# Fitting a minibinder to a thioredoxin-like protein

The binder covers a mostly helical surface of a thioredoxin-like fold domain-containing protein from Hyphomicrobiales. The patch mixes charged and polar side chains with a proline, an alanine and a tryptophan.

Target sequence: MCAALLLAGAIGSARAAELLYVHDTGCPYCRAFDEQVRPAYGKTPEGRRAPLRQVEFRSTDLAAFALKRPVRYTPTFILVEGGTEIGRIEGFPGDEFFWSRLGQLLESVP

Starting minibinder, 93 residues: SDDDADDGMTPEERKEAKALIALIRYRIKVGIKQAKKAAGGKLSKKQQKKNFKVFKKLYIAYITQFVDDPKLAKRIAKKYWKKMKKKIKEFLA

The two are predicted to dock like this:
């Protein structure tokens, strides 16, 4: 029995998470996120667990991910694990809503 | 504003600090809501004094957790304490 196959199986269960930040130039609520949350995001346990990855709204880069539905709003934040959508936060009504929803999403990750 | 003068921070450090302080304020607000729920509603003045000490310690602990540079952490903790103290008392009331 190859020990590498067993280790690869165990490694596969701890997939890296990312928070996709679907952004559009001139979006006022994107600017609000960039001012209120983004400067600190990478310093938080949440941000270390799910690093922020900015993706432009109509970018072909979104096609690399298995999304549950199309993105229709900016900002939209999509928690992905192994390229598959776990859940999303549509809009940015404020930092407290963002942190609360992100916390709920991260609790749902196996 | 008052946070622009003589704080010993770069513009980038100040943006980071403001965002971190906003997050810390939110976490403390939630923690105080939970303390009130556990107490069955409003906190007595004695409970407010006890909880104030707890949340003051948490303010420092969160800054230390988020900010790797101890000199910057100390600067942030000192600069924002007066406003945070006011908010903690407001949440506890």

Every structure and outcome here is computed, and none has been confirmed by experiment. Each mutant is made from, and compared with, the best design so far, called the template.

## 1. Position 26

What does proline in place of Tyr26, in the binder's first helix, do? It is predicted to diminish binding greatly. The tyrosine lies against the target's Glu96 and Trp99, whereas the mutant cannot be placed on the target with confidence. Proline removes the aromatic ring and probably distorts the helix too.

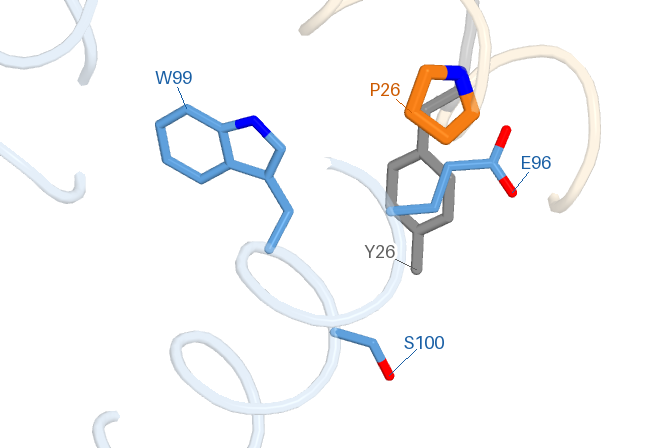
Proline in place of Tyr26, laid onto the template's pose near target Glu96, Trp99 and Ser100, with the old side chain gray, the new one orange and target residues blue. These views use one predicted model apiece and draw its polar contacts as dashes; the text follows the consensus of the predictions, so the two can differ.

## 2. Position 66

How does glutamate in place of Phe66, in the second helix, fare? The modelled interaction gets much weaker. Phenylalanine only grazes the target's Lys43, Thr44 and Pro45, yet with glutamate no reliable complex emerges. A charge may be poorly tolerated here, even beside a lysine.

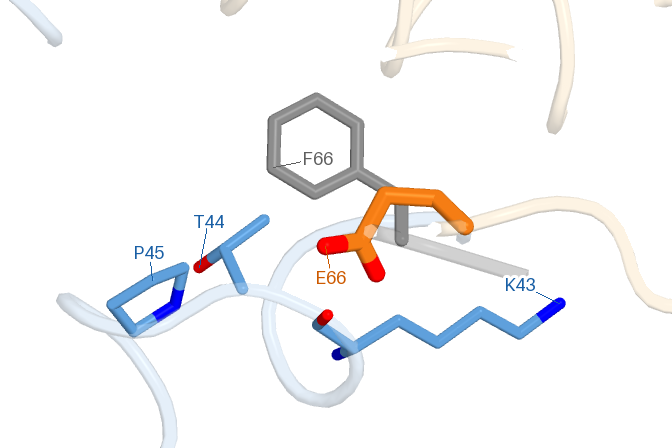
Glutamate in place of Phe66, with target Lys43, Thr44 and Pro45.

## 3. Position 22

What comes of arginine in place of Ala22, in the first helix? It is predicted to be beneficial, and this mutant becomes the template. Alanine scarcely reaches the target's Asp95. The long, positive arginine forms a salt bridge with it and also rests against target Gln36, which likely explains the gain.

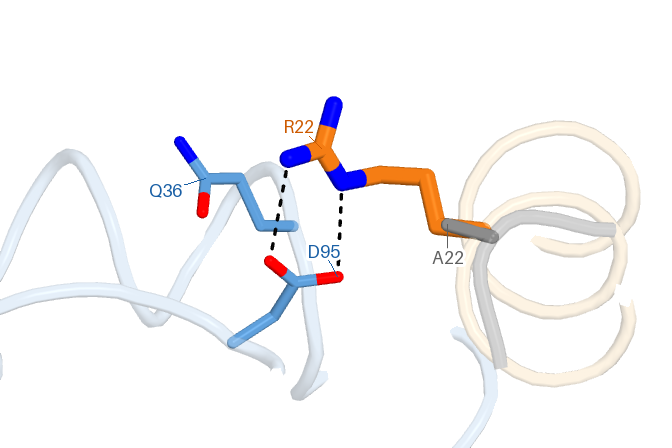
Arginine in place of Ala22, with target Gln36 and Asp95.

## 4. Positions 20, 23, 26 and 66

What happens with tryptophan in place of Leu20, valine in place of Leu23, asparagine in place of Tyr26 and aspartate in place of Phe66? This mutant is expected to be a far weaker binder. The old side chains touch the target's Ala40, Thr44, Glu96 and Trp99, while the new set yields no trustworthy arrangement. The substitutions at 26 and 66 echo earlier losses, but none of the four can be blamed individually.

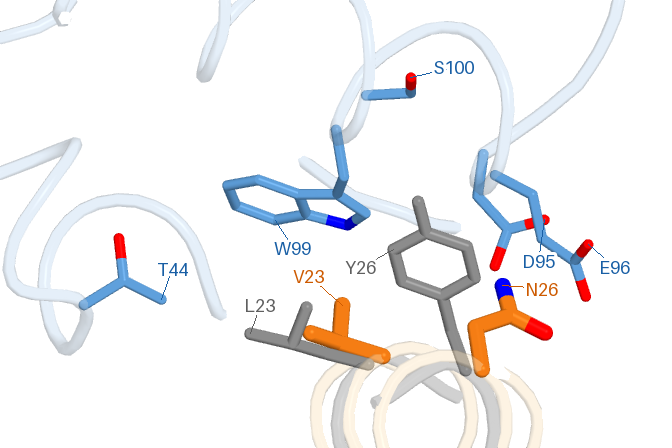
Asparagine in place of Tyr26 and valine in place of Leu23, laid onto the template's pose near target Thr44, Asp95, Glu96, Trp99 and Ser100.

## 5. Positions 16, 22, 26 and 27

What if the first helix carries aspartate in place of Glu16, methionine in place of both Arg22 and Arg27, and glutamate in place of Tyr26? The combination is computed to be strongly unfavorable, and its placement is uncertain. In the template, Glu16, Arg22 and Arg27 form salt bridges with the target's Lys43, Asp95 and Glu46, respectively. Removing two positive charges while putting an acid beside target Glu96 plausibly spoils the charge match.

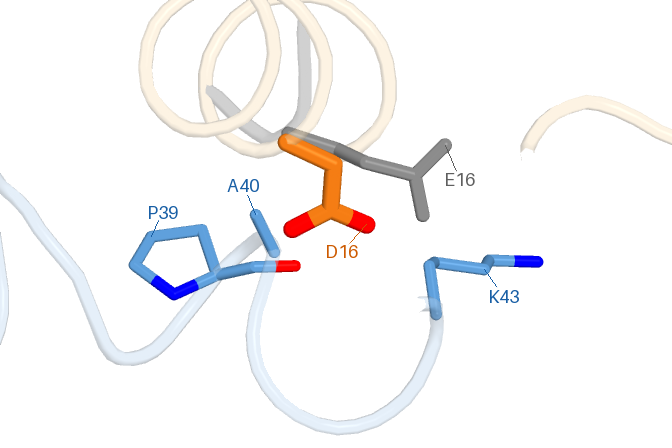
Aspartate in place of Glu16, laid onto the template's pose near target Pro39, Ala40 and Lys43.

## 6. Position 26

How does histidine in place of Tyr26 compare? It is predicted to be deleterious. Histidine keeps the contacts with target Glu96 and Trp99 and adds a hydrogen bond to Ser100, while the binder's Phe66 picks up target Pro45. These additions do not explain the loss, though the smaller, more polar ring may cover the tryptophan less well.

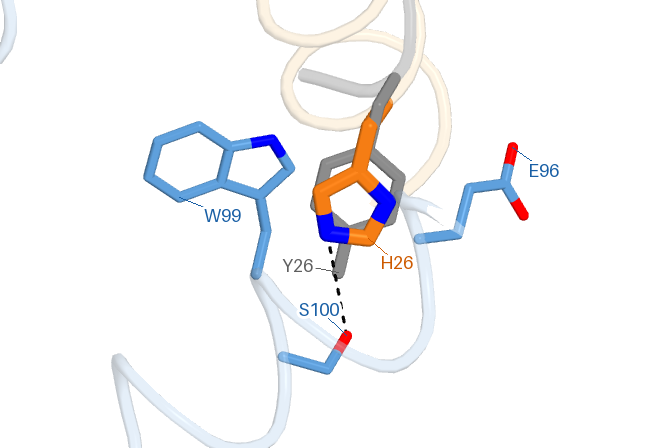
Histidine in place of Tyr26, with target Glu96, Trp99 and Ser100.

## 7. Position 22

What does methionine in place of Arg22 do alone? The modelled interaction gets weaker. Methionine touches the target's Gln36 and Asp95 but cannot form the salt bridge, suggesting that charge matters as well as reach.

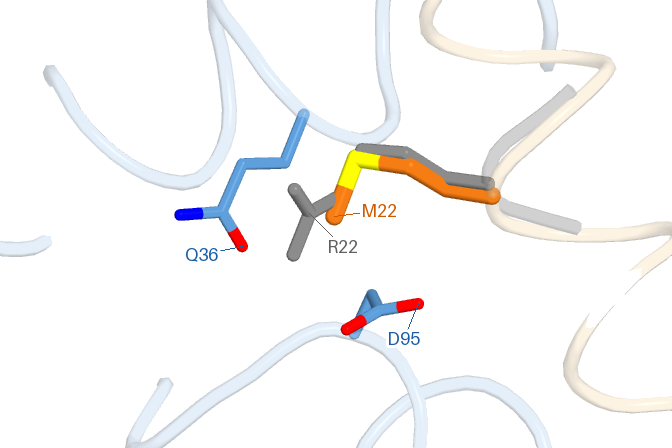
Methionine in place of Arg22, with target Gln36 and Asp95.

## 8. Position 22

And tyrosine in place of Arg22? It is computed to be unfavorable. The ring leans on target Gln36 and Asp95, but its bulk apparently does not make up for the missing ion pair.

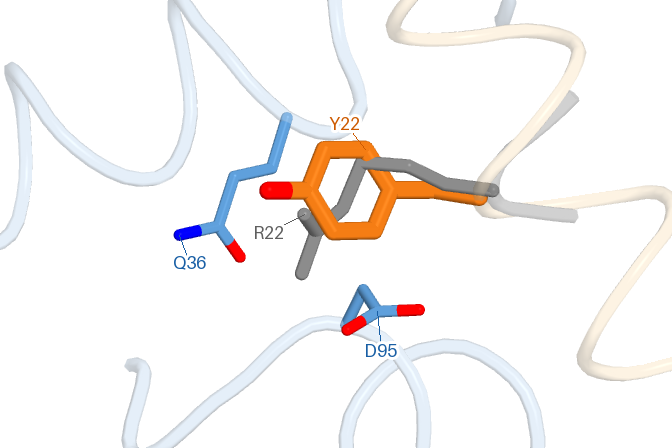
Tyrosine in place of Arg22, with target Gln36 and Asp95.

## 9. Position 27

What follows from glutamine in place of Arg27? The mutant is expected to be a much weaker binder. Arginine pairs with the target's Glu46, and with glutamine no dependable binding mode is found. The shorter, neutral side chain may be unable to engage that glutamate.

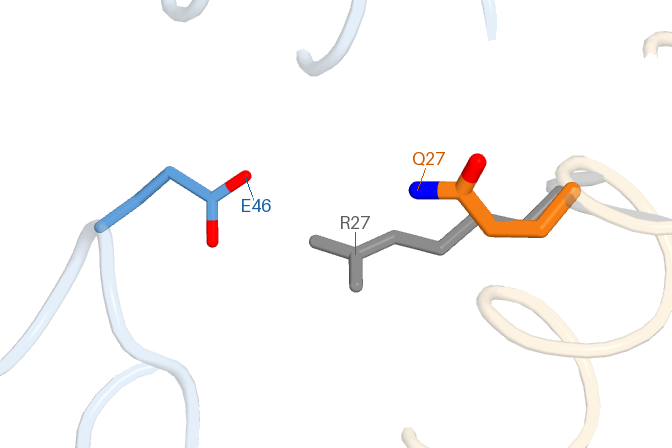
Glutamine in place of Arg27, laid onto the template's pose near target Glu46.

## 10. Position 23

What is the effect of methionine in place of Leu23, in the first helix? It is predicted to diminish binding. Leucine sits against the target's Trp99, and methionine touches Thr44 as well. Despite the added contact, the longer, flexible chain may fit this spot less comfortably.

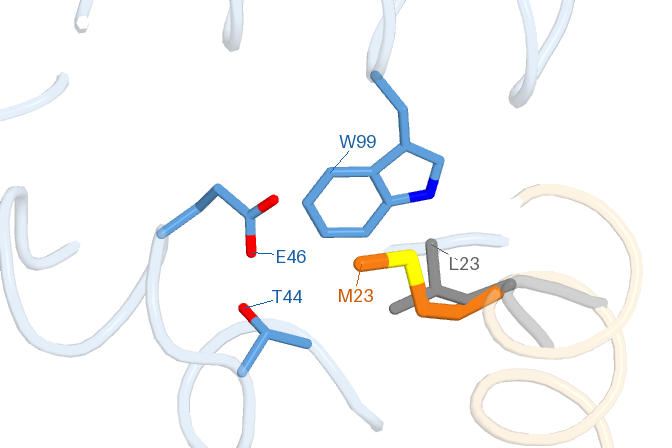
Methionine in place of Leu23, with target Thr44, Glu46 and Trp99.

## 11. Position 23

How does valine in place of Leu23 fare alone? It is predicted to boost binding, and it joins Arg22 in the template. Like methionine, valine keeps target Trp99 and adds Thr44, so the contacts cannot explain their opposite outcomes. Perhaps a compact side chain lets the helix settle closer. Mutant 4 also carried this valine, showing how a combination can hide a useful substitution.

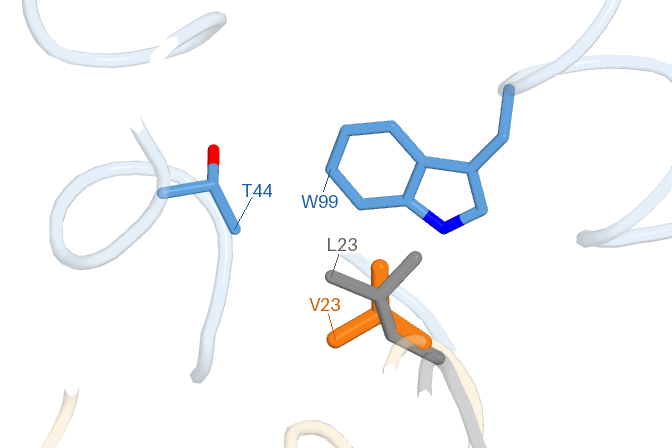
Valine in place of Leu23, with target Thr44 and Trp99.

## 12. Positions 16, 20, 26 and 27

What results from arginine in place of Glu16, glutamine in place of Leu20, phenylalanine in place of Tyr26 and methionine in place of Arg27? The modelled interaction gets far weaker, with no convincing placement. The template's salt bridges to target Lys43 and Glu46 become impossible, and a polar residue replaces the leucine that meets Ala40 and Lys43. The ring that lay against Glu96, Trp99 and Ser100 also loses its hydroxyl. Any of these could contribute.

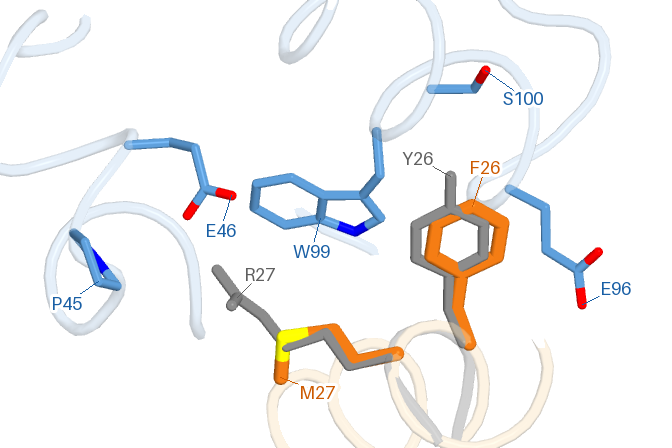
Methionine in place of Arg27 and phenylalanine in place of Tyr26, laid onto the template's pose near target Pro45, Glu46, Glu96, Trp99 and Ser100.

## 13. Positions 11, 20, 27 and 66

What about aspartate in place of Pro11, isoleucine in place of Leu20, tyrosine in place of Arg27 and methionine in place of Phe66? Together they are computed to be favorable, and all four enter the template.

Tyr27 trades the salt bridge to target Glu46 for a hydrogen bond and close contact with the same residue. Ile20 keeps the contacts with target Ala40 and Lys43, and Met66 keeps the one with Lys43. Position 11, in the first helix, has no lasting target contact before or after. The binder's Tyr26 also gains a hydrogen bond to the backbone of target Ser100. The new hydrogen bonds may help, but no single substitution can take the credit.

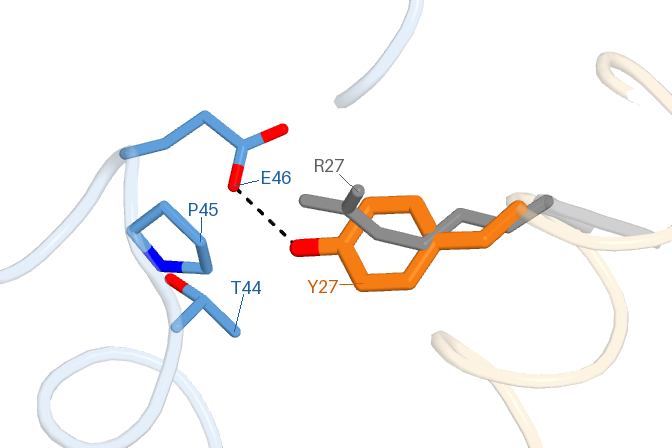
Tyrosine in place of Arg27, with target Thr44, Pro45 and Glu46.

## 14. Position 86

What does arginine in place of Lys86, in the third helix, do? It is predicted to be neutral, and the template keeps its lysine. Neither side chain holds a contact with the target and the charge is conserved, which probably explains why little changes.

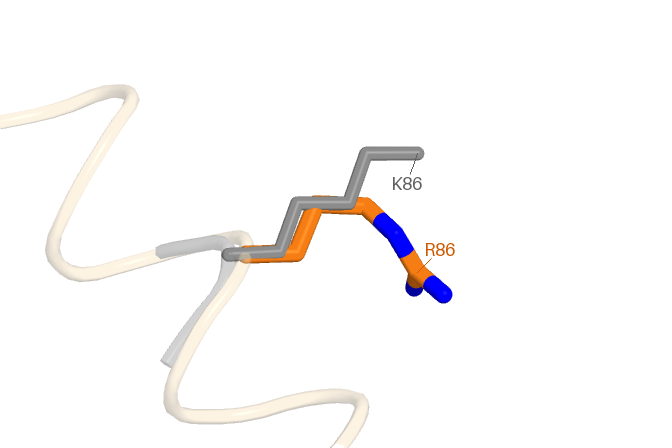
Arginine in place of Lys86, with no target residue near enough to draw.

## 15. Position 27

How does threonine in place of Tyr27 compare? It is predicted to be highly deleterious. The hydrogen bond and packing with target Glu46 disappear, and threonine merely brushes target Leu6, outside the original patch, suggesting that the binder has shifted. Like glutamine, threonine may lack the reach to hold Glu46.

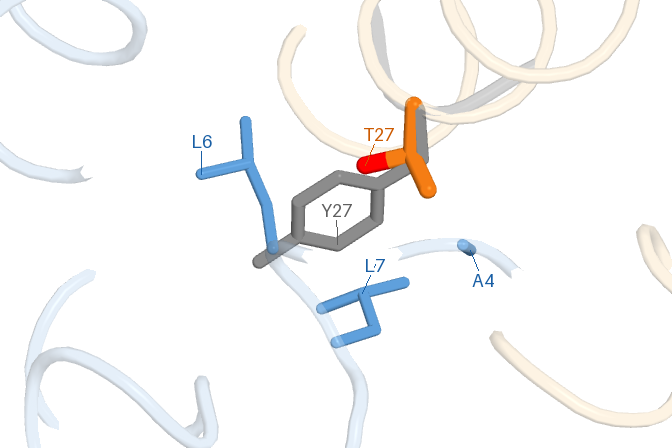
Threonine in place of Tyr27, with the template laid onto the mutant's pose near target Ala4, Leu6 and Leu7.

## 16. Position 66

What happens with tyrosine in place of Met66? The mutant is expected to be a far weaker binder. Both side chains touch the target's Lys43, but the binder's Tyr26 now loses its packing and hydrogen bond with target Ser100. Since earlier templates accommodate phenylalanine here, the polar hydroxyl may be what unsettles the interface.

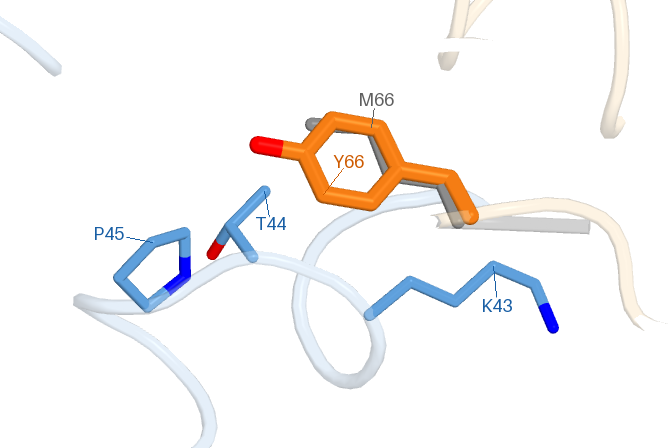
Tyrosine in place of Met66, with target Lys43, Thr44 and Pro45.

## What the target wants

The best design is mutant 13, which is expected to be a much stronger binder than the start. It carries Asp11, Ile20, Arg22, Val23, Tyr27 and Met66.

Final sequence: SDDDADDGMTDEERKEAKAIIRVIRYYIKVGIKQAKKAAGGKLSKKQQKKNFKVFKKLYIAYITQMVDDPKLAKRIAKKYWKKMKKKIKEFLA

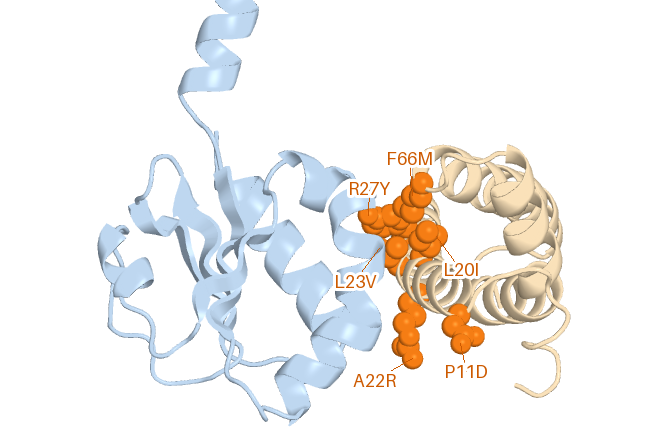
The whole final complex, with the target pale blue, the binder pale orange and side chains that differ from the start as orange spheres.

The predictions favor an interface carried by the binder's first helix. Its nonpolar Ala19, Ile20 and Val23 cover the target's Pro39, Ala40, Lys43, Thr44 and Trp99, with compact valine preferred at 23. Tyrosine is favored at 26, against target Glu96, Trp99 and Ser100, and arginine at 22, opposite target Asp95. Position 27 appears to need a long hydrogen-bond donor, tyrosine or arginine, for target Glu46. The binder's Glu16 and Lys29 pair with target Lys43 and Glu96, though neither is tested alone. On the second helix, nonpolar methionine or phenylalanine suits position 66.

The predictions argue against uncharged residues at 22, methionine at 23, proline or histidine at 26, shorter polar side chains at 27, and glutamate or tyrosine at 66.